# Antibody variants against a Pseudomonas DUF2190 family protein

The target, a DUF2190 family protein from Pseudomonas: MNGVLVSRADFLVAPAIVPSDNGTISRADVAGNRATYVLPLYEGIEVGDEYALYVDTDGPWDWFSSGNITSTTEVVTRAVFDALFAGATVATAYYRIKKQGGEVRSDQAVYQVVD

The starting antibody Fv: VH: QVQLVQSGAEVKKPGASVKVSCKAFGYTFTNFLIHWVRQAPGQGLEWVGWIHPFDGETNYAQKFQGRVTMTRDTSISTAYMELSRLRSDDTAVYYCARDLSNKGALDIWGQGTMVTVSS VL: DIQMTQSPSSVSASVGDRVTIACRASESISKFLNWYQQRPGKAPQLLIYAASNLFSGVPSRFSGSGSGTDFTLTINSLQPEDFATYYCQQGKSSPLTFGGGTKLEIK

Predicted complex (target, then binder):
């Protein structure tokens, strides 16, 4: 049935923003700074990898966070302040990983932001 | 406490260059853009550009393109702005500022660095 | 470049007064408008972001409104510490641009 798929094998699995439901973030659910960015245990994860986490919006705020991987068995989580969503209708989450001599990008998780 | 601390005042002659430093304290330096904004004596605010400290990406106002270079050293949480081929109308206080929103909401400002260009 | 026009350039007022400062963009900037207060000899301080959102620690007597091209900063019941210069600034597109400032003086 499936032929040869053109893989985006050079793209890592997309991150998640929680709580969310079927690609939708409710402002009520994330109020009080309850939104969390989840960096998955991506393929090829190594201690010392440098990560750059992004949430781009169509509103007046974007979000960025960086750090280094310290565990290959515990997901990295970061709080995302609710002001990010107050003026937005779309939020797009993704990340980049810097390794020796190269950078790898993730797929994007696109969210609709609703009341 | 969160703050930005800038290098001291500079006096330069026309044609010289100046490099101003901006050291960040109390927050993750690589998470926020650093903007540079200047203010000539008795005048308003003028945007020079920004640097993203994580990867060193820059964006300069066209007026300064070719004369300004913004850099950073993440090991000491410090941003730099170098302005070359100075002329008298470059006399101003130069501020660095953190961009809380990464879309121009400048919440923390350095104390300013006076750069005087005179013959 | 998006030009930002502030009016008035200066205003003289008394403690307790209500003051309104206008800012107009040369093209729509949606709600990408910030307000700053600058006291003499000091760096600017953020008051309002995204047209109407009060920055943390800023007194509630400050408010902002507007969208598109026309924006307003309102100060209710002026206090002695409010005598300063106020700037609007658009954050929609590069280069970021500031209004010319409004100097608020004690009467």
């Amino acid at each position: 049935m499936n032929g040869v798929l053109v893989s985006r094998a050079d793209f890592l699995v997309a991150p998640a923003i929680v709580p969310s439901d079927n690609g939708t973030i409710s402002r009520a659910d994330v109020a009080g700074n309850r939104a969390t960015y989840v960096l998955p245990l991506y393929e090829g994860i190594e201690v010392g990898d440098e990560y750059a986490l992004y949430v781009d919006t169509d509103g007046p705020w974007d979000w960025f966070s960086s750090g280094n991987i310290t565990s290959t068995t515990e997901v990295v989580t970061r709080a995302v302040f609710d002001a990010l969503f107050a003026g937005a209708t779309v939020a797009t989450a993704y990340y980049r990983i810097k390794k020796q001599g190269g950078e790898v990008r993730s797929d994007q998780a696109v969210y609709q932001v609703v009341d | 406490q969160v703050q930005l601390v800038q290098s001291g005042a500079e006096v330069k002659k026309p044609g010289a260059s100046v490099k101003v430093s901006c050291k960040a304290f109390g927050y993750t330096f690589t998470n926020f853009l650093i903007h540079w904004v200047r203010q000539a004596p008795g005048q308003g605010l003028e945007w020079v550009g920004w640097i993203h400290p994580f990867d060193g990406e820059t964006n300069y106002a066209q007026k300064f393109q070719g004369r300004v270079t913004m850099t950073r050293d993440t090991s000491i949480s410090t941003a730099y702005m170098e302005l070359s081929r100075l002329r008298s109308d470059d006399t101003a206080v130069y501020y660095c500022a953190r961009d809380l929103s990464n879309k121009g909401a400048l919440d923390i400002w350095g104390q300013g660095t006076m750069v005087t260009v005179s013959s | 470049d998006i030009q930002m026009t502030q009016s008035p350039s200066s205003v003289s007022a008394s403690v307790g007064d209500r003051v309104t400062i206008a800012c107009r963009a040369s093209e729509s900037i949606s709600k990408f408008l910030n307000w700053y207060q600058q006291r003499p000899g000091k760096a600017p301080q953020l008051l309002i972001y995204a047209a109407s959102n009060l920055f943390s620690g800023v007194p509630s007597r400050f408010s902002g409104s507007g969208s598109g091209t026309d924006f307003t900063l309102t100060i209710n019941s002026l206090q002695p510490e409010d005598f300063a210069t106020y700037y609007c600034q658009q954050g929609k597109s590069s280069p970021l641009t500031f209004g010319g400032g409004t100097k608020l003086e004690i009467k």

HC and LC mark the antibody's heavy and light chains, and numbering runs sequentially along each chain. Every structure and binding outcome here is a computed prediction, not a measurement.

The site combines a target loop, including Gly59, Pro60, Trp61 and Asp62, with a strand surface bearing Glu50, Ala52, Phe64, Ser65 and Ser66. Target Phe81 and Ala83 also border it. In the starting design, which is the first lead, CDR-H3 and the light chain meet the loop while CDR-H2 rests on the strands.

1. HC p.Ser101Arg replaces a CDR-H3 serine that lies against target Trp61 and shares a backbone hydrogen bond with target Asp62. Is this a gain, a loss or neutral for predicted binding? Result: Loss. The variant cannot be placed reliably, so its contacts are unknown. Arginine might seem a good partner for Asp62, but its long side chain probably lacks room here.

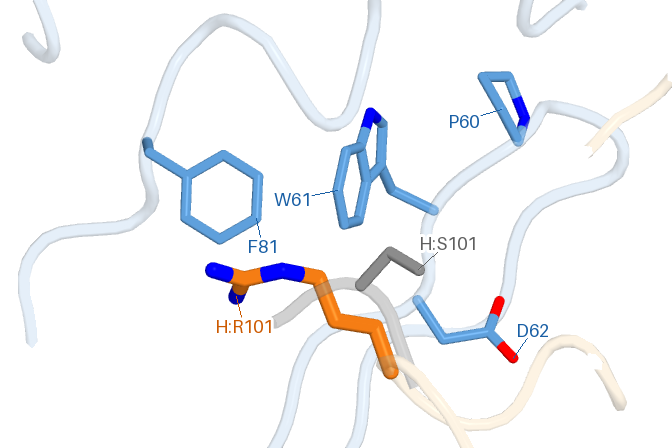
HC p.Ser101Arg beside target Pro60, Trp61, Asp62 and Phe81, with the old side chain gray, the new one orange and target residues blue. Throughout, dashed lines are the polar contacts of just the one model drawn; the description keeps to bonds found in a majority of the models.

2. HC p.Asn31Ile changes a CDR-H1 asparagine that only grazes target Phe64, Ser65 and Ser66. True or false: relative to the current lead, the mutation is predicted to favor binding? Result: False; it is predicted to disfavor binding. No dependable arrangement emerges. A polar amide may suit the neighboring target serines better than a branched hydrocarbon does.

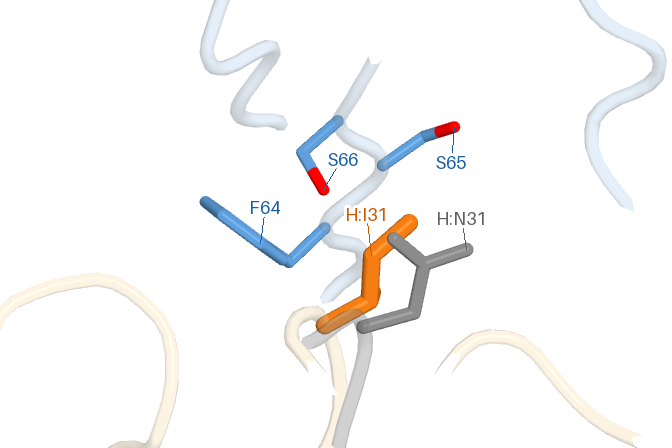
HC p.Asn31Ile, overlaid on the earlier design's pose, with target Phe64, Ser65 and Ser66.

3. HC p.Ser101Asn puts an amide in place of the serine that contacts target Trp61 and the Asp62 backbone. Is the expected effect on affinity positive, negative or null? Result: Negative, most likely. The modelled complex is too uncertain to read. Asparagine is polar like serine, which suggests that polarity alone does not satisfy this position.

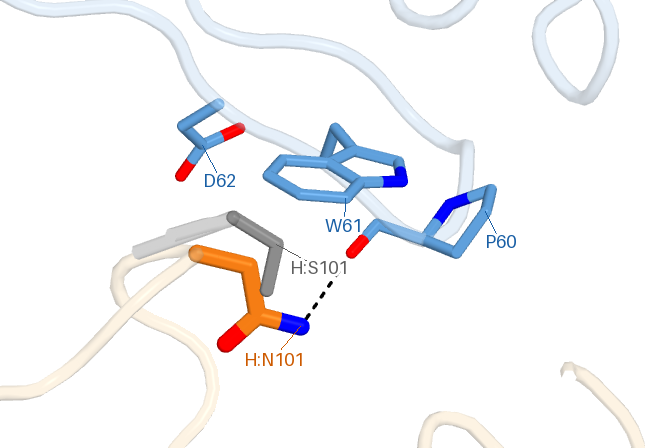
HC p.Ser101Asn with target Pro60, Trp61 and Asp62.

4. HC p.His52Leu removes a CDR-H2 ring that rests on target Phe64. What is the verdict on predicted binding: tighter, looser or the same? Result: Looser. The antibody has no convincing placement. Leucine is hydrophobic, but it may be unable to reproduce the fit of a flat histidine ring against phenylalanine.

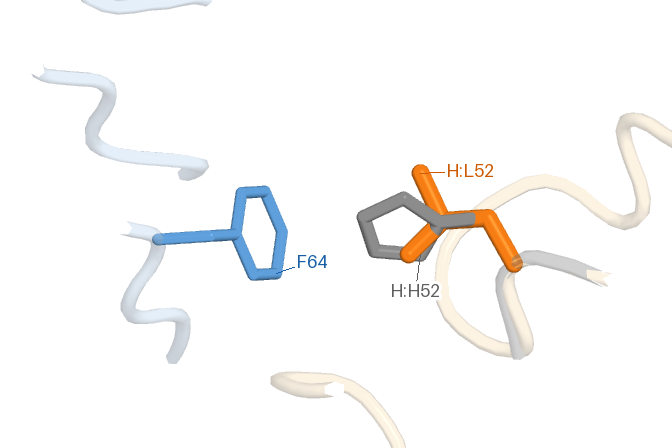
HC p.His52Leu, overlaid on the earlier design's pose, with target Phe64.

5. HC p.Ala105Thr enlarges a CDR-H3 alanine that makes no consistent contact with the target. Does predicted binding drop? Result: No, it climbs sharply, and this variant becomes the current lead. Threonine just brushes target Trp61, too lightly to explain so large a change. Its branched, hydroxyl-bearing side chain may also help to hold CDR-H3 in a useful shape.

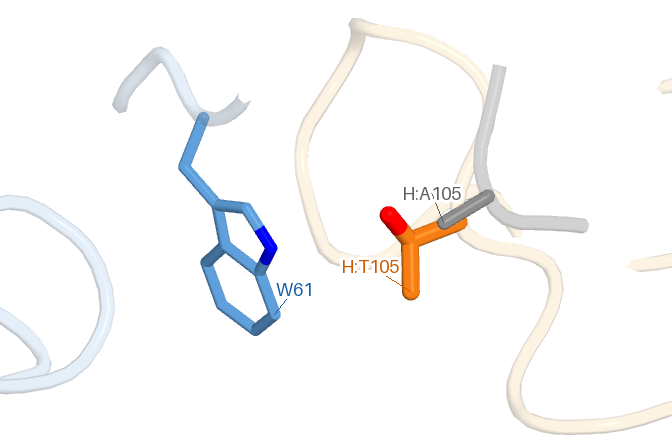
HC p.Ala105Thr with target Trp61.

6. HC p.Ser101Gly strips the side chain from the serine that meets target Trp61 and bonds to the Asp62 backbone. For modelled binding, is that a gain, a loss or neutral? Result: Loss. Glycine keeps the backbone hydrogen bond but gives up the contact with Trp61. The serine side chain therefore seems to contribute, and glycine may also make the loop too flexible.

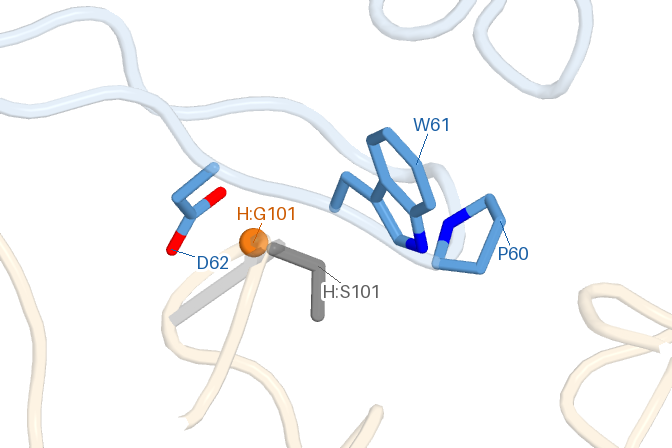
HC p.Ser101Gly with target Pro60, Trp61 and Asp62.

7. HC p.Leu100Phe alters a CDR-H3 leucine that touches target Trp61 and Phe81 in the current lead. True or false: the prediction favors binding by this variant? Result: False; it strongly disfavors binding. There is no trustworthy pose to inspect. Although both target neighbors are aromatic, the space beside them may be too tight for another rigid, bulky side chain.

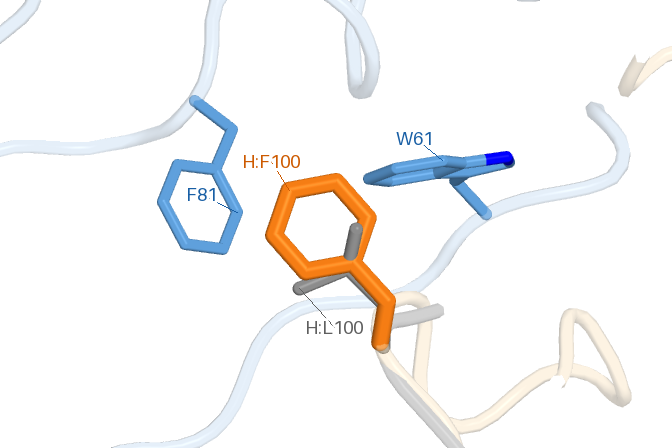
HC p.Leu100Phe, overlaid on the earlier design's pose, with target Trp61 and Phe81.

8. HC p.Phe54Leu replaces the CDR-H2 ring that spans target Glu50, Ala52, Phe64 and Ser66. How does it rate for computed affinity: positive, negative or null? Result: Negative, most likely, and by a wide margin. The new contacts cannot be assigned with confidence. A smaller, nonplanar side chain probably covers this strand surface less well.

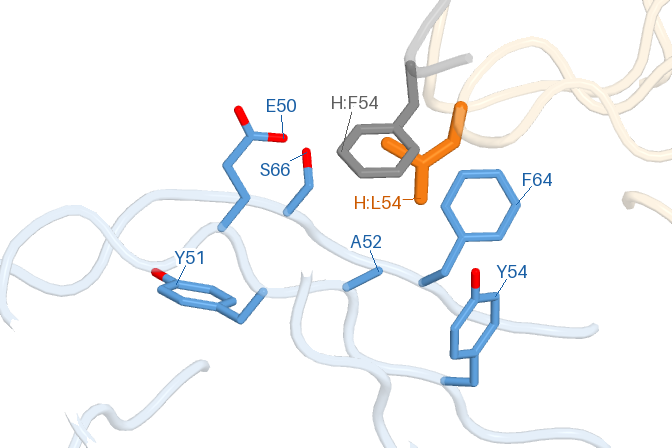
HC p.Phe54Leu with target residues including Glu50, Ala52, Phe64 and Ser66.

9. LC p.Tyr49Lys changes a framework tyrosine that leans on target Trp61 and Ala83. Is binding expected to be tighter, looser or the same? Result: Much looser. The prediction settles on no clear binding mode. Trading an aromatic face for a flexible, charged chain plausibly removes support from these largely nonpolar target residues.

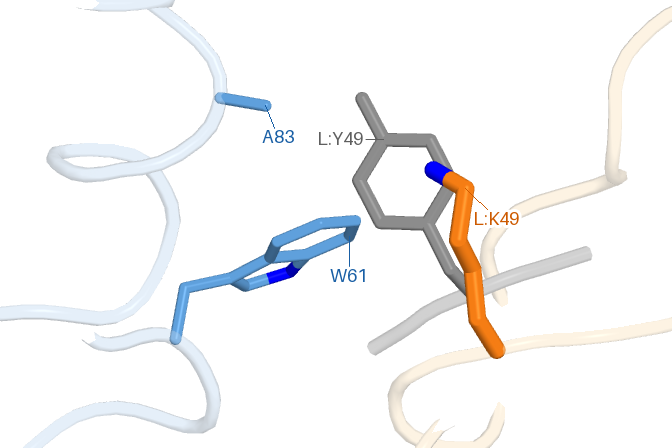
LC p.Tyr49Lys with target Trp61 and Ala83.

10. HC p.Leu100Pro substitutes proline for the leucine lying against target Trp61 and Phe81. Does modelled binding drop in this round? Result: No, it climbs. The mutation joins HC Thr105 in the current lead. Proline retains the Trp61 contact but no longer reaches Phe81, so its own contacts do not explain the gain. Its compact ring may fit a space that phenylalanine crowds while restraining the backbone in a favorable shape.

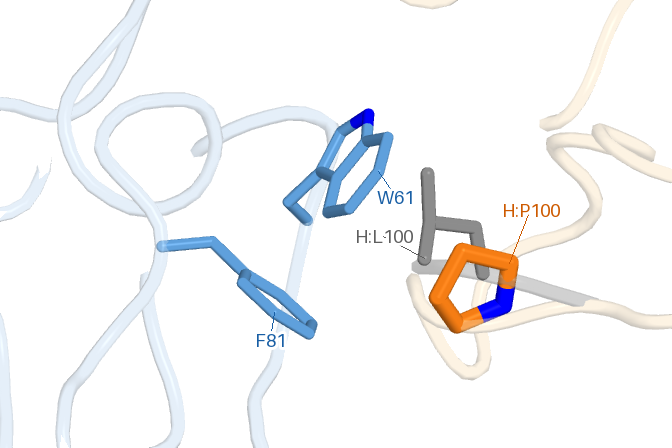
HC p.Leu100Pro with target Trp61 and Phe81.

11. HC p.Ser101Trp introduces an indole where serine still touches target Trp61 and bonds to the Asp62 backbone. Which label fits predicted binding: gain, loss or neutral? Result: Loss, and a large one. No reliable complex is obtained. As with arginine and asparagine, extra bulk may push the two backbones out of hydrogen-bonding range.

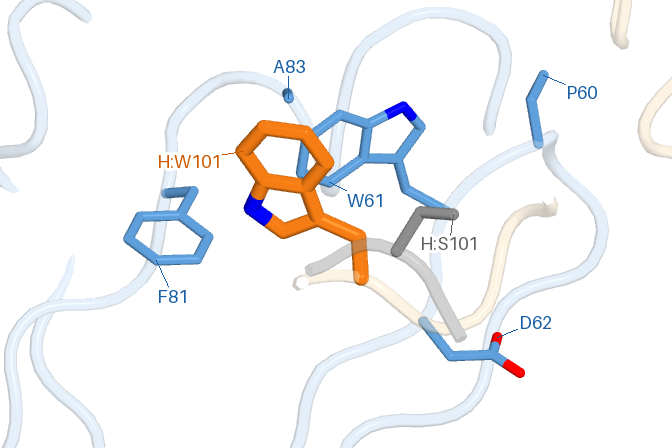
HC p.Ser101Trp, overlaid on the earlier design's pose, with target Pro60, Trp61, Asp62, Phe81 and Ala83.

12. HC p.Phe54Tyr adds a hydroxyl to the ring covering target Glu50, Ala52, Phe64 and Ser66. True or false: this is expected to favor binding over the current lead? Result: False; predicted binding is about the same, and the lead keeps phenylalanine. Tyrosine preserves the packing and forms a hydrogen bond to target Glu50, but HC Asn31 loses one to target Ser66. The two changes may roughly cancel.

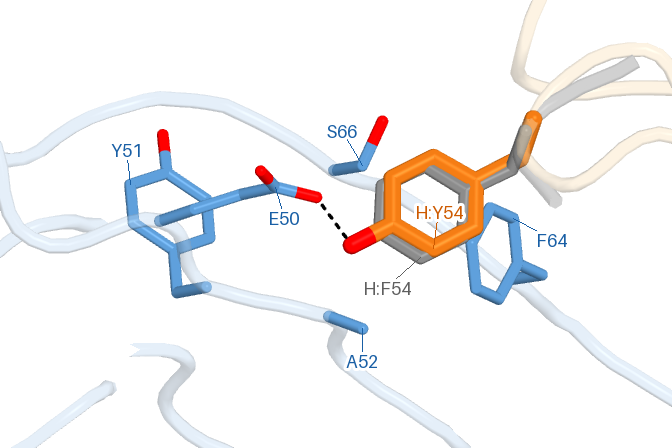
HC p.Phe54Tyr with target Glu50, Tyr51, Ala52, Phe64 and Ser66.

13. HC p.Thr105Ile replaces the threonine that, in the current lead, sits against target Trp61. Is this positive, negative or null for predicted affinity? Result: Negative, most likely. Isoleucine also meets Trp61, but packing is lost between HC Asn31 and target Ser65, HC Phe32 and target Phe81, and HC Lys103 and target Trp61. The larger, nonpolar side chain may shift how the heavy-chain loops sit.

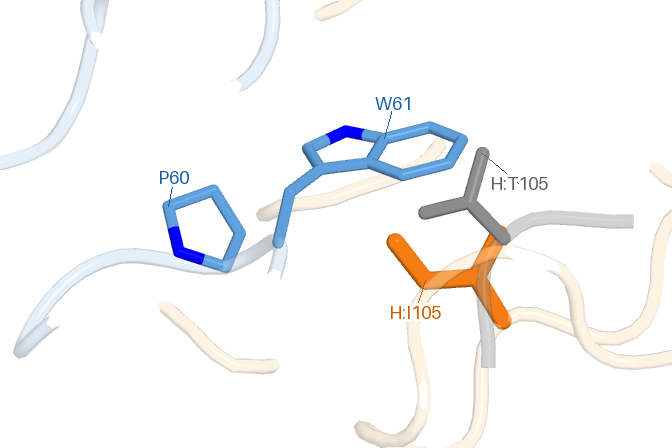
HC p.Thr105Ile with target Pro60 and Trp61.

14. HC p.Ser101Asn returns in this round, now alongside HC Pro100 and Thr105, with the outgoing serine still engaging target Trp61 and Asp62. Is the computed verdict tighter, looser or the same binding? Result: Much looser. The variant's position on the target is uncertain. The neighboring mutations apparently do nothing to make room for asparagine.

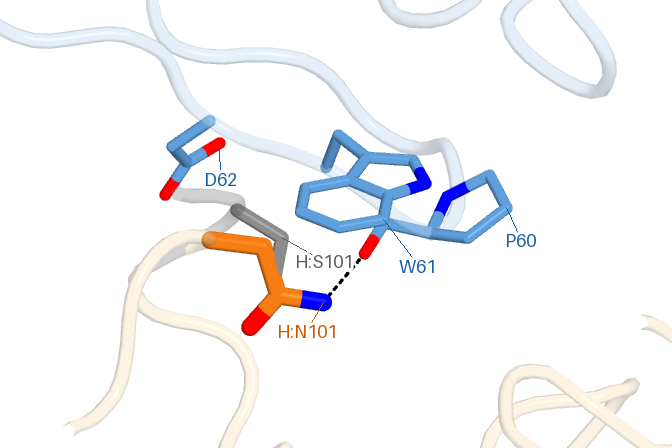
HC p.Ser101Asn shown near target Pro60, Trp61 and Asp62.

15. HC p.Thr105Val swaps a hydroxyl for a methyl group on the residue resting against target Trp61. Does predicted binding drop? Result: Yes, it drops. Valine keeps the Trp61 contact, while HC Phe32 loses its packing against target Phe81. Because valine and threonine are close in shape, the hydroxyl probably matters, consistent with alanine and isoleucine also trailing threonine. No hydrogen bond to the target accounts for this preference.

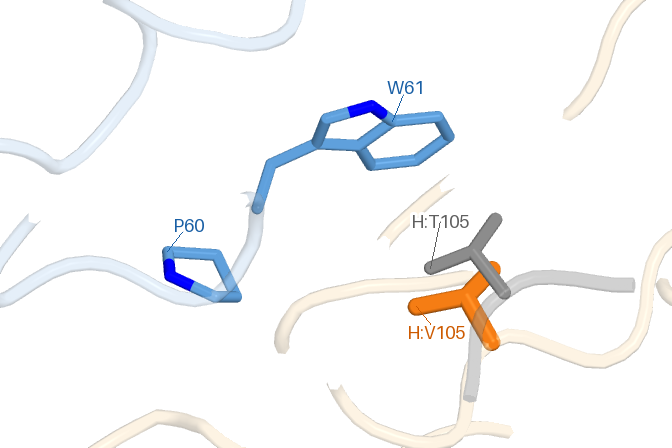
HC p.Thr105Val with target Pro60 and Trp61.

The best design in the series carries HC p.Leu100Pro and HC p.Ala105Thr: VH: QVQLVQSGAEVKKPGASVKVSCKAFGYTFTNFLIHWVRQAPGQGLEWVGWIHPFDGETNYAQKFQGRVTMTRDTSISTAYMELSRLRSDDTAVYYCARDPSNKGTLDIWGQGTMVTVSS VL: DIQMTQSPSSVSASVGDRVTIACRASESISKFLNWYQQRPGKAPQLLIYAASNLFSGVPSRFSGSGSGTDFTLTINSLQPEDFATYYCQQGKSSPLTFGGGTKLEIK

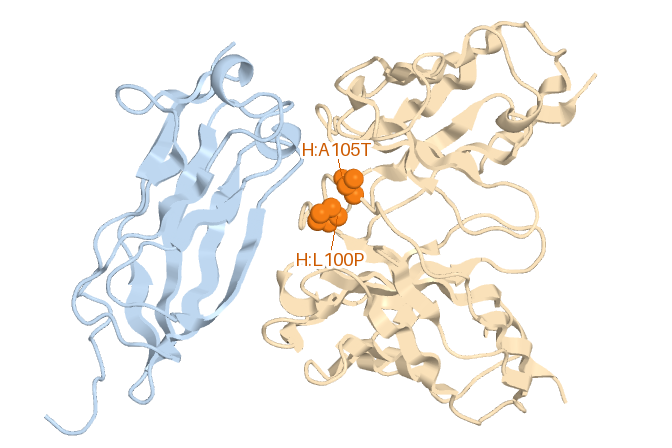
The whole final complex, with the target pale blue, the antibody pale orange and the side chains that differ from the start shown as orange spheres.

This design is predicted to bind far better than the start, with moderate confidence in its modelled interface.

The predictions favor a binder that surrounds target Trp61 with compact CDR-H3 residues: proline at HC 100, serine at HC 101 and threonine at HC 105, supported by the aromatic LC Tyr49. On the strands, they favor histidine at HC 52 against target Phe64, either phenylalanine or tyrosine at HC 54, and the polar HC Asn31, which hydrogen-bonds to target Ser66.

Other contacts in the final model are untested by mutation. HC Lys103 forms a salt bridge with target Asp62 and hydrogen-bonds to the backbone of target Thr57 and Gly59. LC Phe32 and LC Ala50 cover target Pro60, HC Thr30 bonds to target Ser66, and HC Phe32 meets target Phe81.

The predictions argue against enlarging or removing the HC Ser101 side chain, and against phenylalanine at HC 100 or a purely nonpolar residue at HC 105. They also disfavor isoleucine at HC 31, leucine in place of the rings at HC 52 and HC 54, and lysine at LC 49.